Researcher: The target is a DUF4376 domain-containing protein from Alphaproteobacteria: MIDFAQDPEFRRRRDHDAVNAERTRRLEAGSIFTVPGYGDVALQARLQDMVTLSGLLDGAQARIAAGDVTTIKRFRDRDNTDHLLTPPQIAQMVQIGTAWVEAVYNASWDIKKLDPVPADFTDDGHWPPVR

The starting nanobody, numbered sequentially along its chain, is: QVQLQESGGGLVQPGGSLRLSCAASGSISSFNVMGWYRQTPGNQRELVATISSGGGTLYADSLKGRFTISRENAENTVYLQMNSLKPEDTAIYYCKYIELDPGNKLSSYWGQGTQVTVSS

The two are predicted to dock like this:
């Protein structure tokens, strides 16, 4: 019987898949972010959240370009808390959230550069902090 | 800077099929979401389907089962297979590309749109 668990390429692919799964878990769990001038908002980065945030950003940027920095828009966050945000606050919220998403991806790529992938790759020390 | 090239629209009979494609070029990020929106006159663009570079998909609930989005990452091209087309699917279909820029900036780009017309 061929033991695929002993094949270096199979083990590396398995380990990279495990890192990707951990990245997805962390992105979907999300974090709390402080929006300057407003307060804390809980965000998560499932695919539907990225689509929603892109649409909010598009709308906020259009309002800002038209000179409107005051019209309030309601946003319901990860924890079902409603927020009333101005166009600049929406743009800042999205920017802060996406910076965190990038940091999570970068952490996953840094882990995958190691050979072998560390057995403790799920420890919080390998990943961006969360609140 | 991302450019999108859409193709595949046209006229089709009810019950027919079309396949739209959208190729992204330029400075393509390793994490991006591409997808399709559609618009009828007097209305806002509505989501049809999206797919991430990692393969995750999202569909508008009313279109699930009839439309399938797929992606070829080597060419940064997404496809929308539209089956069982109905007159209410008549719209301009727009490709959208969403990315994280270097420096943590969420950016999006739109294609010029391709007309899909479903009529008897």
């Amino acid at each position: 019987m061929i033991d695929f668990a002993q094949d270096p390429e199979f083990r590396r692919r398995r380990d990279h898949d495990a890192v990707n799964a951990e990245r997805t878990r962390r992105l979907e769990a999300g974090s709390i972010f402080t929006v300057p001038g407003y307060g804390d908002v809980a965000l998560q980065a499932r695919l539907q959240d990225m689509v929603t945030l892109s649409g909010l950003l598009d709308g906020a940027q259009a309002r800002i370009a038209a000179g409107d920095v005051t019209t309030i828009k309601r946003f319901r966050d990860r924890d079902n808390t409603d927020h009333l945000l101005t166009p600049p606050q929406i743009a800042q919220m999205v920017q802060i959230g996406t910076a965190w998403v990038e940091a999570v991806y970068n952490a996953s790529w840094d882990i995958k550069k190691l050979d072998p992938v560390p057995a403790d790759f799920t420890d919080d020390g390998h990943w961006p902090p969360v609140r | 800077q991302v450019q999108l090239q859409e193709s595949g629209g046209g006229l089709v009979q009810p019950g027919g099929s079309l396949r739209l494609s959208c190729a992204a070029s330029g400075s393509i990020s390793s994490f991006n979401v591409m997808g399709w929106y559609r618009q009828t006159p007097g209305n806002q663009r509505e989501l049809v389907a999206t797919i991430s570079s990692g393969g995750g998909t999202l569909y508008a609930d009313s279109l699930k089962g009839r439309f399938t989005i797929s992606r070829e990452n080597a060419e940064n091209t997404v496809y929308l297979q539209m089956n069982s087309l109905k007159p209410e699917d008549t719209a301009i279909y727009y490709c959208k590309y969403i990315e994280l820029d270097p420096g943590n900036k969420l950016s999006s780009y739109w294609g010029q749109g391709t007309q899909v017309t479903v009529s008897s």

Modeller: Every structure and outcome here comes from computation, with nothing measured in an assay.

Researcher: What does p.Leu106Val do in the binder's CDR3?

Modeller: Computed binding goes down. Neither the start nor this mutant settles reliably on the target, so no contact explains the cost of the shorter side chain.

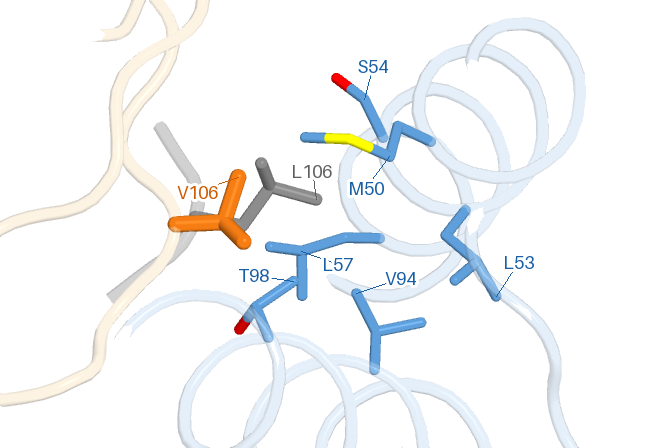
The p.Leu106Val site with target Leu53, Ser54 and Leu57, showing the old side chain in gray, the new in orange and target residues in blue. These views use one predicted model apiece and draw its polar contacts as dashes; some don't hold up in repeat predictions, and the text doesn't count them.

Researcher: And p.Ser30Glu + p.Ser52Asn, in CDR1 and CDR2?

Modeller: Predicted affinity holds level. In the mutant, Glu30 rests against target Trp109 and Asn52 grazes target Leu47, but the start offers no dependable contacts for comparison. It remains the running best.

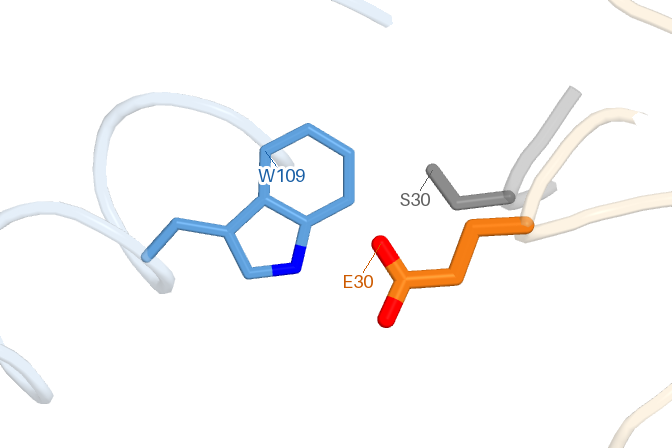
The p.Ser30Glu swap with target Trp109.

Researcher: How does p.Ile98His fare in CDR3?

Modeller: It is disfavored by the calculation. A polar ring replaces a branched hydrocarbon, but with both placements uncertain, the reason stays open.

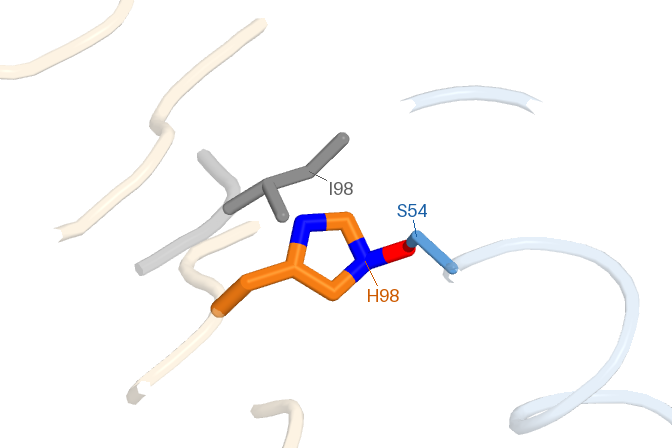
The p.Ile98His swap with target Ser54.

Researcher: What about p.Leu58Phe in CDR2?

Modeller: The modelled interaction gets weaker. Phenylalanine keeps the site hydrophobic while adding rigid bulk, though there is no trustworthy arrangement in which to look for crowding.

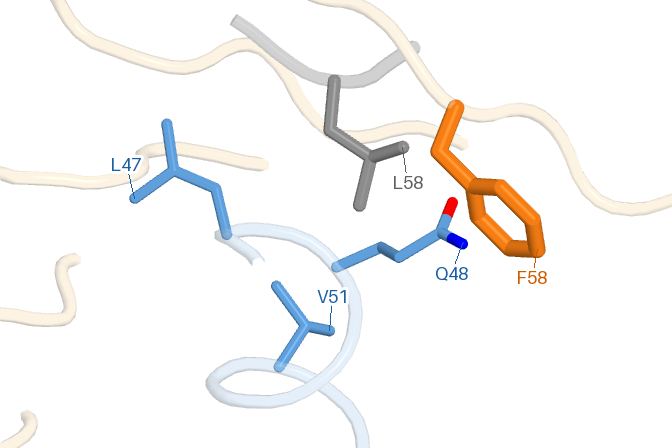
The p.Leu58Phe swap with target Leu47, Gln48 and Val51.

Researcher: What comes of p.Lys96Asp in CDR3?

Modeller: Predicted affinity falls. The swap turns a long, positive side chain into a short, negative one. Docking is still unresolved, so I cannot name a lost partner.

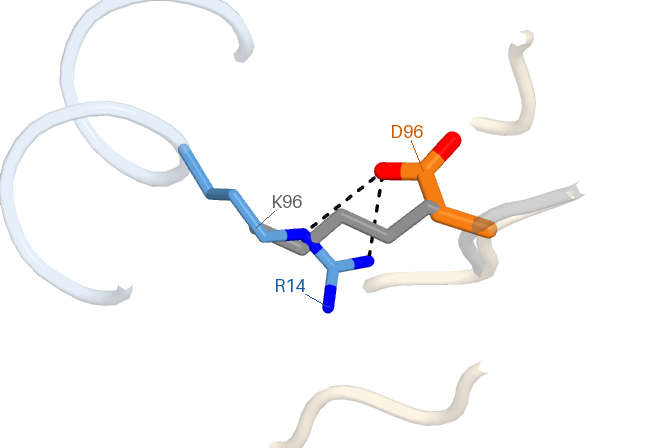
The p.Lys96Asp swap with target Arg14, the old binder laid onto the new pose.

Researcher: And p.Phe31Ile in CDR1?

Modeller: Computed binding is essentially unchanged. With either hydrophobic residue, the binder's position remains in doubt.

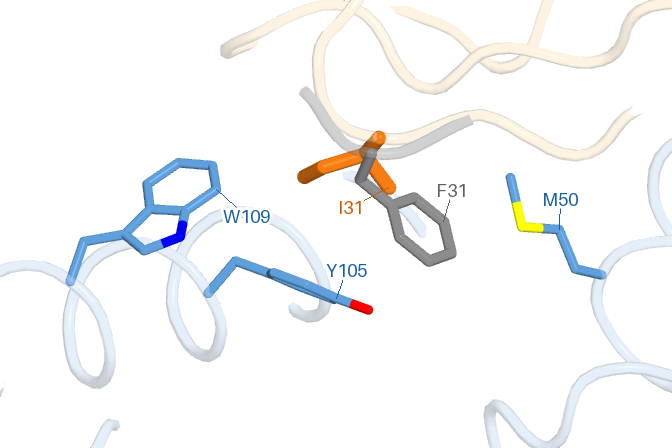
The p.Phe31Ile swap with target Met50, Tyr105 and Trp109.

Researcher: What does p.Val33Leu do, also in CDR1?

Modeller: The modelled interface improves greatly. The binder now takes a defined position, with Leu33 against target Leu47. Leucine reaches farther than valine, which plausibly lets the two hydrophobic surfaces meet. This mutant becomes the running best.

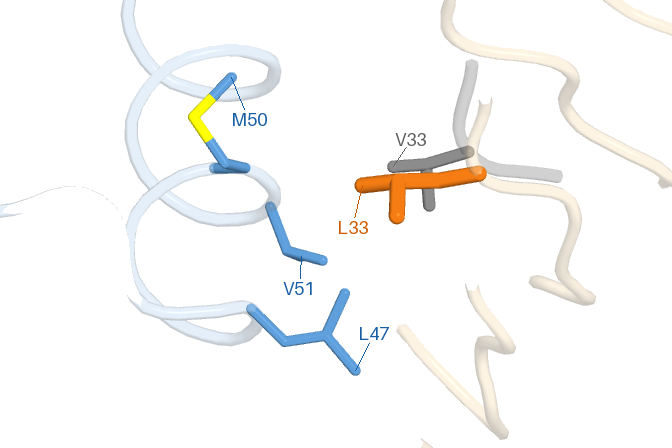
The p.Val33Leu swap with target Leu47, Met50 and Val51.

Researcher: On that background, what about p.Leu106Tyr?

Modeller: Computed binding goes down. Leu106 lies against target Ser54, Leu57 and Thr98. Tyrosine adds a hydrogen bond to Ser54 and a backbone one to Gln95, but leaves Thr98. Meanwhile binder Leu100 loses target Glu102, and binder Asp101 comes close to that same negative charge. The larger ring may shift the loop at a cost the new bonds cannot repay.

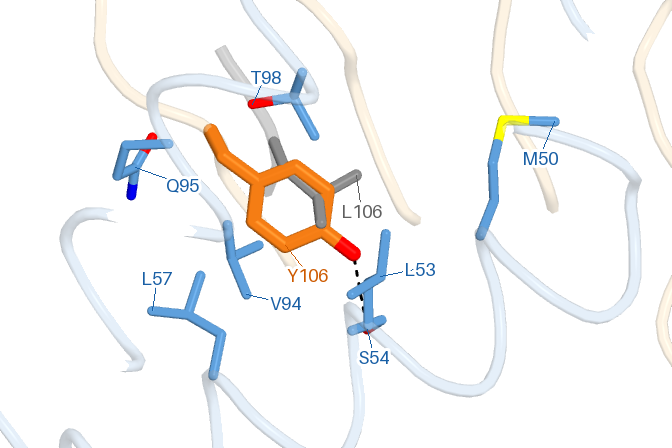
The p.Leu106Tyr swap with target Ser54, Leu57, Gln95 and Thr98.

Researcher: How about p.Ile98Val + p.Leu100Tyr?

Modeller: The pair is disfavored by the calculation. Val98 still meets target Ser54, and binder Leu33 gains target Met50. Tyr100 keeps target Thr98 and Glu102 but loses Val101. That missing hydrophobic contact could matter, although the two swaps cannot be separated.

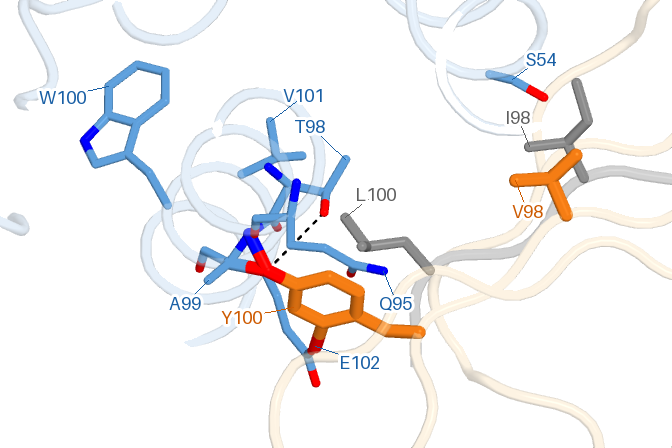
The p.Ile98Val + p.Leu100Tyr swaps with target Ser54, Thr98, Val101 and Glu102.

Researcher: What does p.Phe31Ile do with Leu33 present?

Modeller: Predicted affinity stays about the same. Phe31 touches target Met50 and Tyr105, whereas isoleucine touches Tyr105 and Trp109, which binder Ser30 lets go. Binder Asn104 also picks up target Thr98 and Glu102. The exchanges seem to balance, and Phe31 stays.

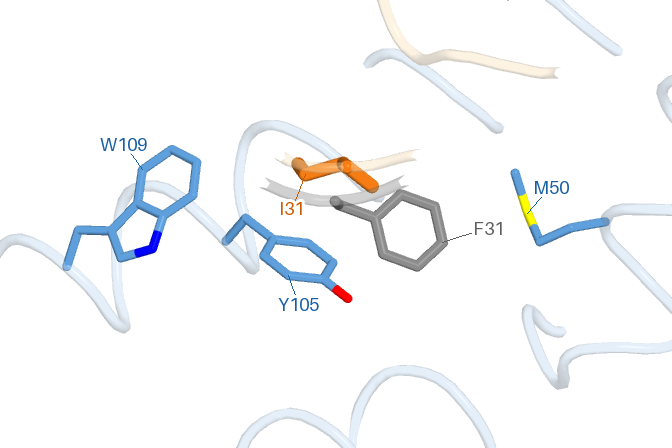
The p.Phe31Ile swap with target Met50, Tyr105 and Trp109.

Researcher: And p.Leu33Tyr?

Modeller: The modelled interaction holds steady. Tyrosine keeps target Leu47 and adds Met50, while binder Ser30 and Thr50 lose target Trp109 and Leu47, respectively. There appears to be room for a ring, without net benefit, so Leu33 stays.

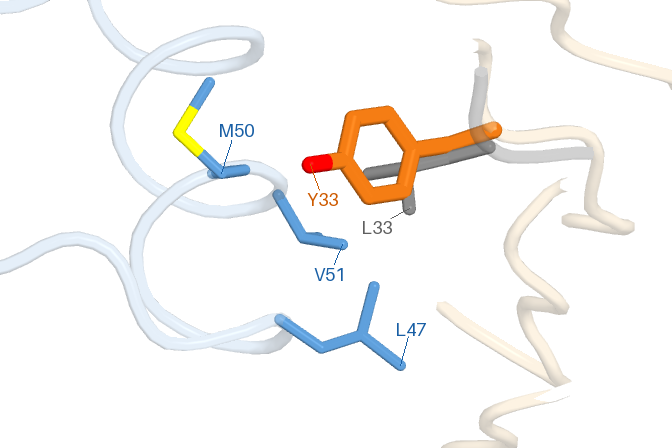
The p.Leu33Tyr swap with target Leu47, Met50 and Val51.

Researcher: What happens with p.Leu33Tyr + p.Leu58Val?

Modeller: The modelled interface deteriorates. Tyr33 brings the same contact changes as it does alone, where it is neutral, which points to Val58. Leucine there spans target Leu47, Gln48 and Val51, and the shorter valine misses Val51, probably covering the patch less well.

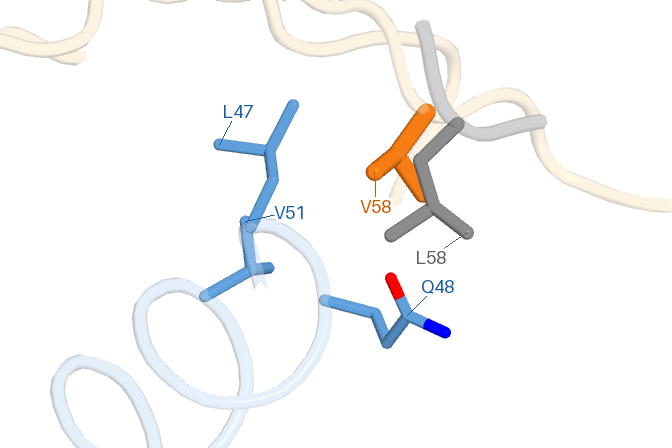
The p.Leu58Val swap with target Leu47, Gln48 and Val51.

Researcher: And p.Leu58Asp + p.Asp101Ala?

Modeller: Predicted affinity falls sharply, and the binder no longer has a dependable placement. Leu58 covers a largely hydrophobic patch, where a carboxylate should be costly to bury, while Asp101 only brushes target Glu102. I suspect Asp58, but neither swap is tested alone.

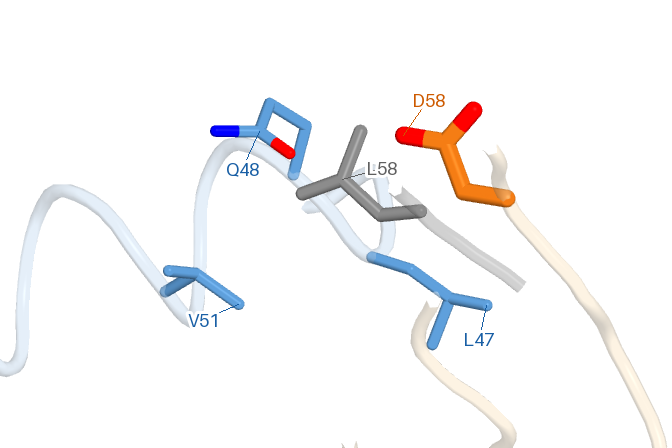
The p.Leu58Asp swap with target Leu47, Gln48 and Val51.

Researcher: What about p.Lys105Arg in CDR3?

Modeller: Computed binding hardly moves. Lysine leans on target Gln95, and arginine keeps the positive charge with a fainter touch. That contact seems to count for little, and Lys105 stays.

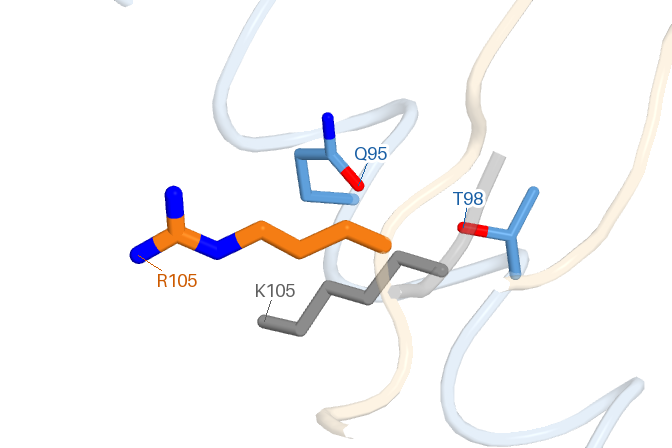
The p.Lys105Arg swap with target Gln95 and Thr98.

Researcher: How does p.Leu100His fare?

Modeller: The modelled interaction gets weaker. Histidine hydrogen-bonds to target Thr98 and Glu102 but, like tyrosine, gives up Val101. Binder Phe31 takes over that contact, and Ser30 loses target Trp109. Leucine's nonpolar fit may be worth more than polar bonds that must compete with water.

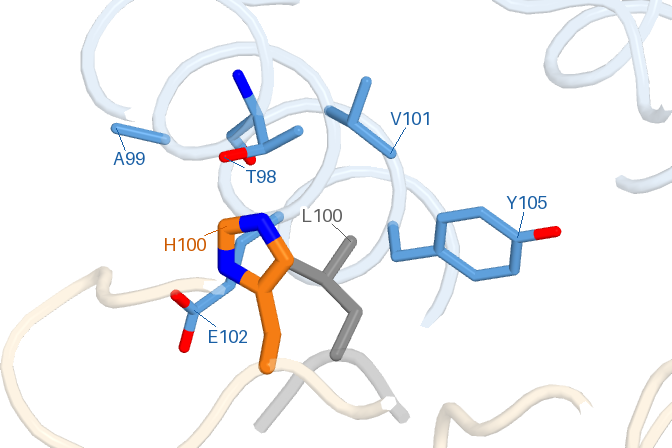
The p.Leu100His swap with target Thr98, Val101 and Glu102.

Researcher: What does p.Asn104Gly do in CDR3?

Modeller: Computed binding goes up by a wide margin. Asn104 has no lasting partner, whereas Gly104 makes backbone hydrogen bonds to target Thr98 and Glu102. Binder Gly103 gains one to target Gln95, and Leu106 extends its packing to target Leu53 and Val94. Having no side chain, glycine probably lets the loop settle closer to the helix. This is now the running best.

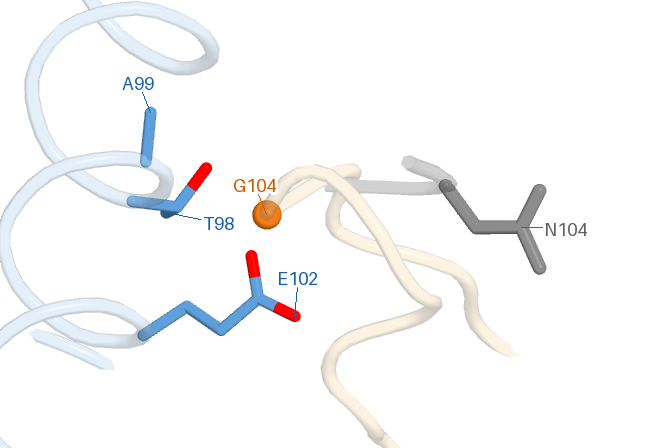
The p.Asn104Gly swap with target Thr98, Ala99 and Glu102, the old binder laid onto the new pose.

Researcher: And p.Ser30Arg + p.Pro102Gly?

Modeller: The pair is favored by the calculation and becomes the running best. Arg30 meets target Trp109 as serine does, Gly102 skims target Glu102 as proline does, and binder Gly103 loses its bond to target Gln95. These contacts do not explain the gain. Arginine might cover the tryptophan ring better, or glycine might relax the loop, but neither can be credited alone.

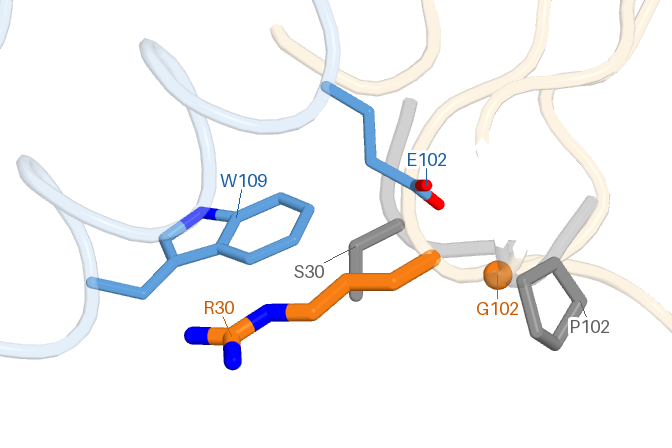
The p.Ser30Arg + p.Pro102Gly swaps with target Glu102 and Trp109.

Researcher: What about p.Gly103Arg?

Modeller: Predicted affinity is about level. Glycine just reaches target Glu102, and arginine only grazes Ala99 and Glu102, forming no salt bridge despite the opposite charge. Gly103 stays.

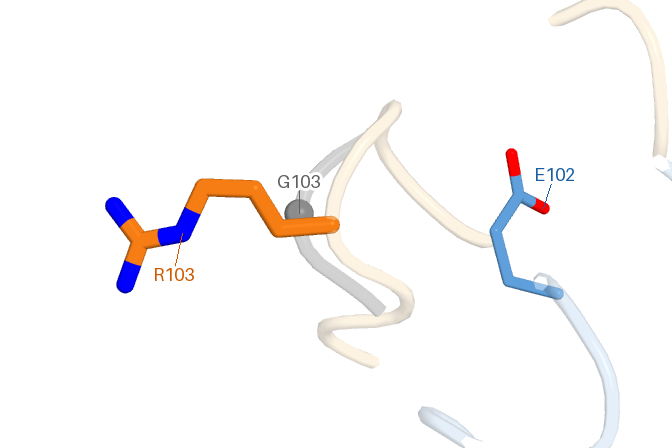
The p.Gly103Arg swap with target Glu102.

Researcher: Which design is best overall?

Modeller: The one carrying p.Ser30Arg + p.Val33Leu + p.Pro102Gly + p.Asn104Gly, with a confidently modelled interface and far higher predicted affinity than the start: QVQLQESGGGLVQPGGSLRLSCAASGSISRFNLMGWYRQTPGNQRELVATISSGGGTLYADSLKGRFTISRENAENTVYLQMNSLKPEDTAIYYCKYIELDGGGKLSSYWGQGTQVTVSS

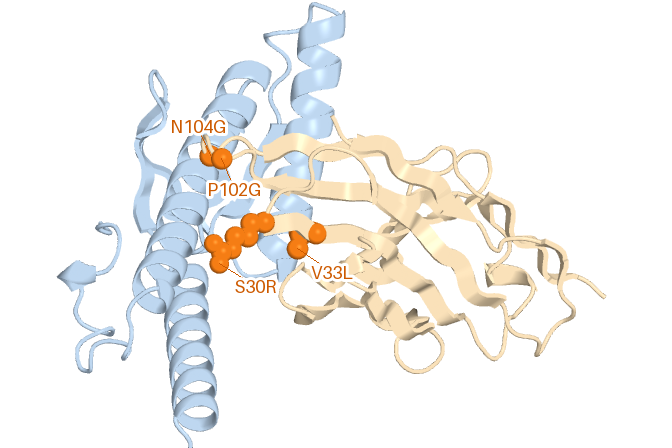
The whole final complex, with the target pale blue, the binder pale orange and side chains that differ from the start as orange spheres.

Researcher: What does this target want from a binder?

Modeller: The predictions favor close, mostly hydrophobic packing across its helices. Binder Leu33, Thr50 and Leu58 gather around target Leu47, and position 33 does better with leucine or tyrosine than valine. Phe31, for which isoleucine can substitute, covers target Met50 and Tyr105, while Arg30 lies on target Trp109.

In CDR3, Ile98 meets target Ser54, Leu100 covers target Thr98, Val101 and Glu102, and Leu106 sits among target Leu53, Ser54, Leu57, Val94 and Thr98. Glycine is favored at 104, where the backbone bonds to target Thr98 and Glu102. Binder Lys96 hydrogen-bonds to target Ser54 and forms a salt bridge with target Asp58, which binder Ser108 also hydrogen-bonds. That may be why a negative charge at 96 is disfavored.

The predictions argue against shrinking, enlarging or charging Leu58, against valine or tyrosine at 106, and against polar rings at 98 and 100, though some of that evidence comes from paired swaps or uncertain placements. Extra hydrogen bonds bring no computed gain here when they displace leucine packing.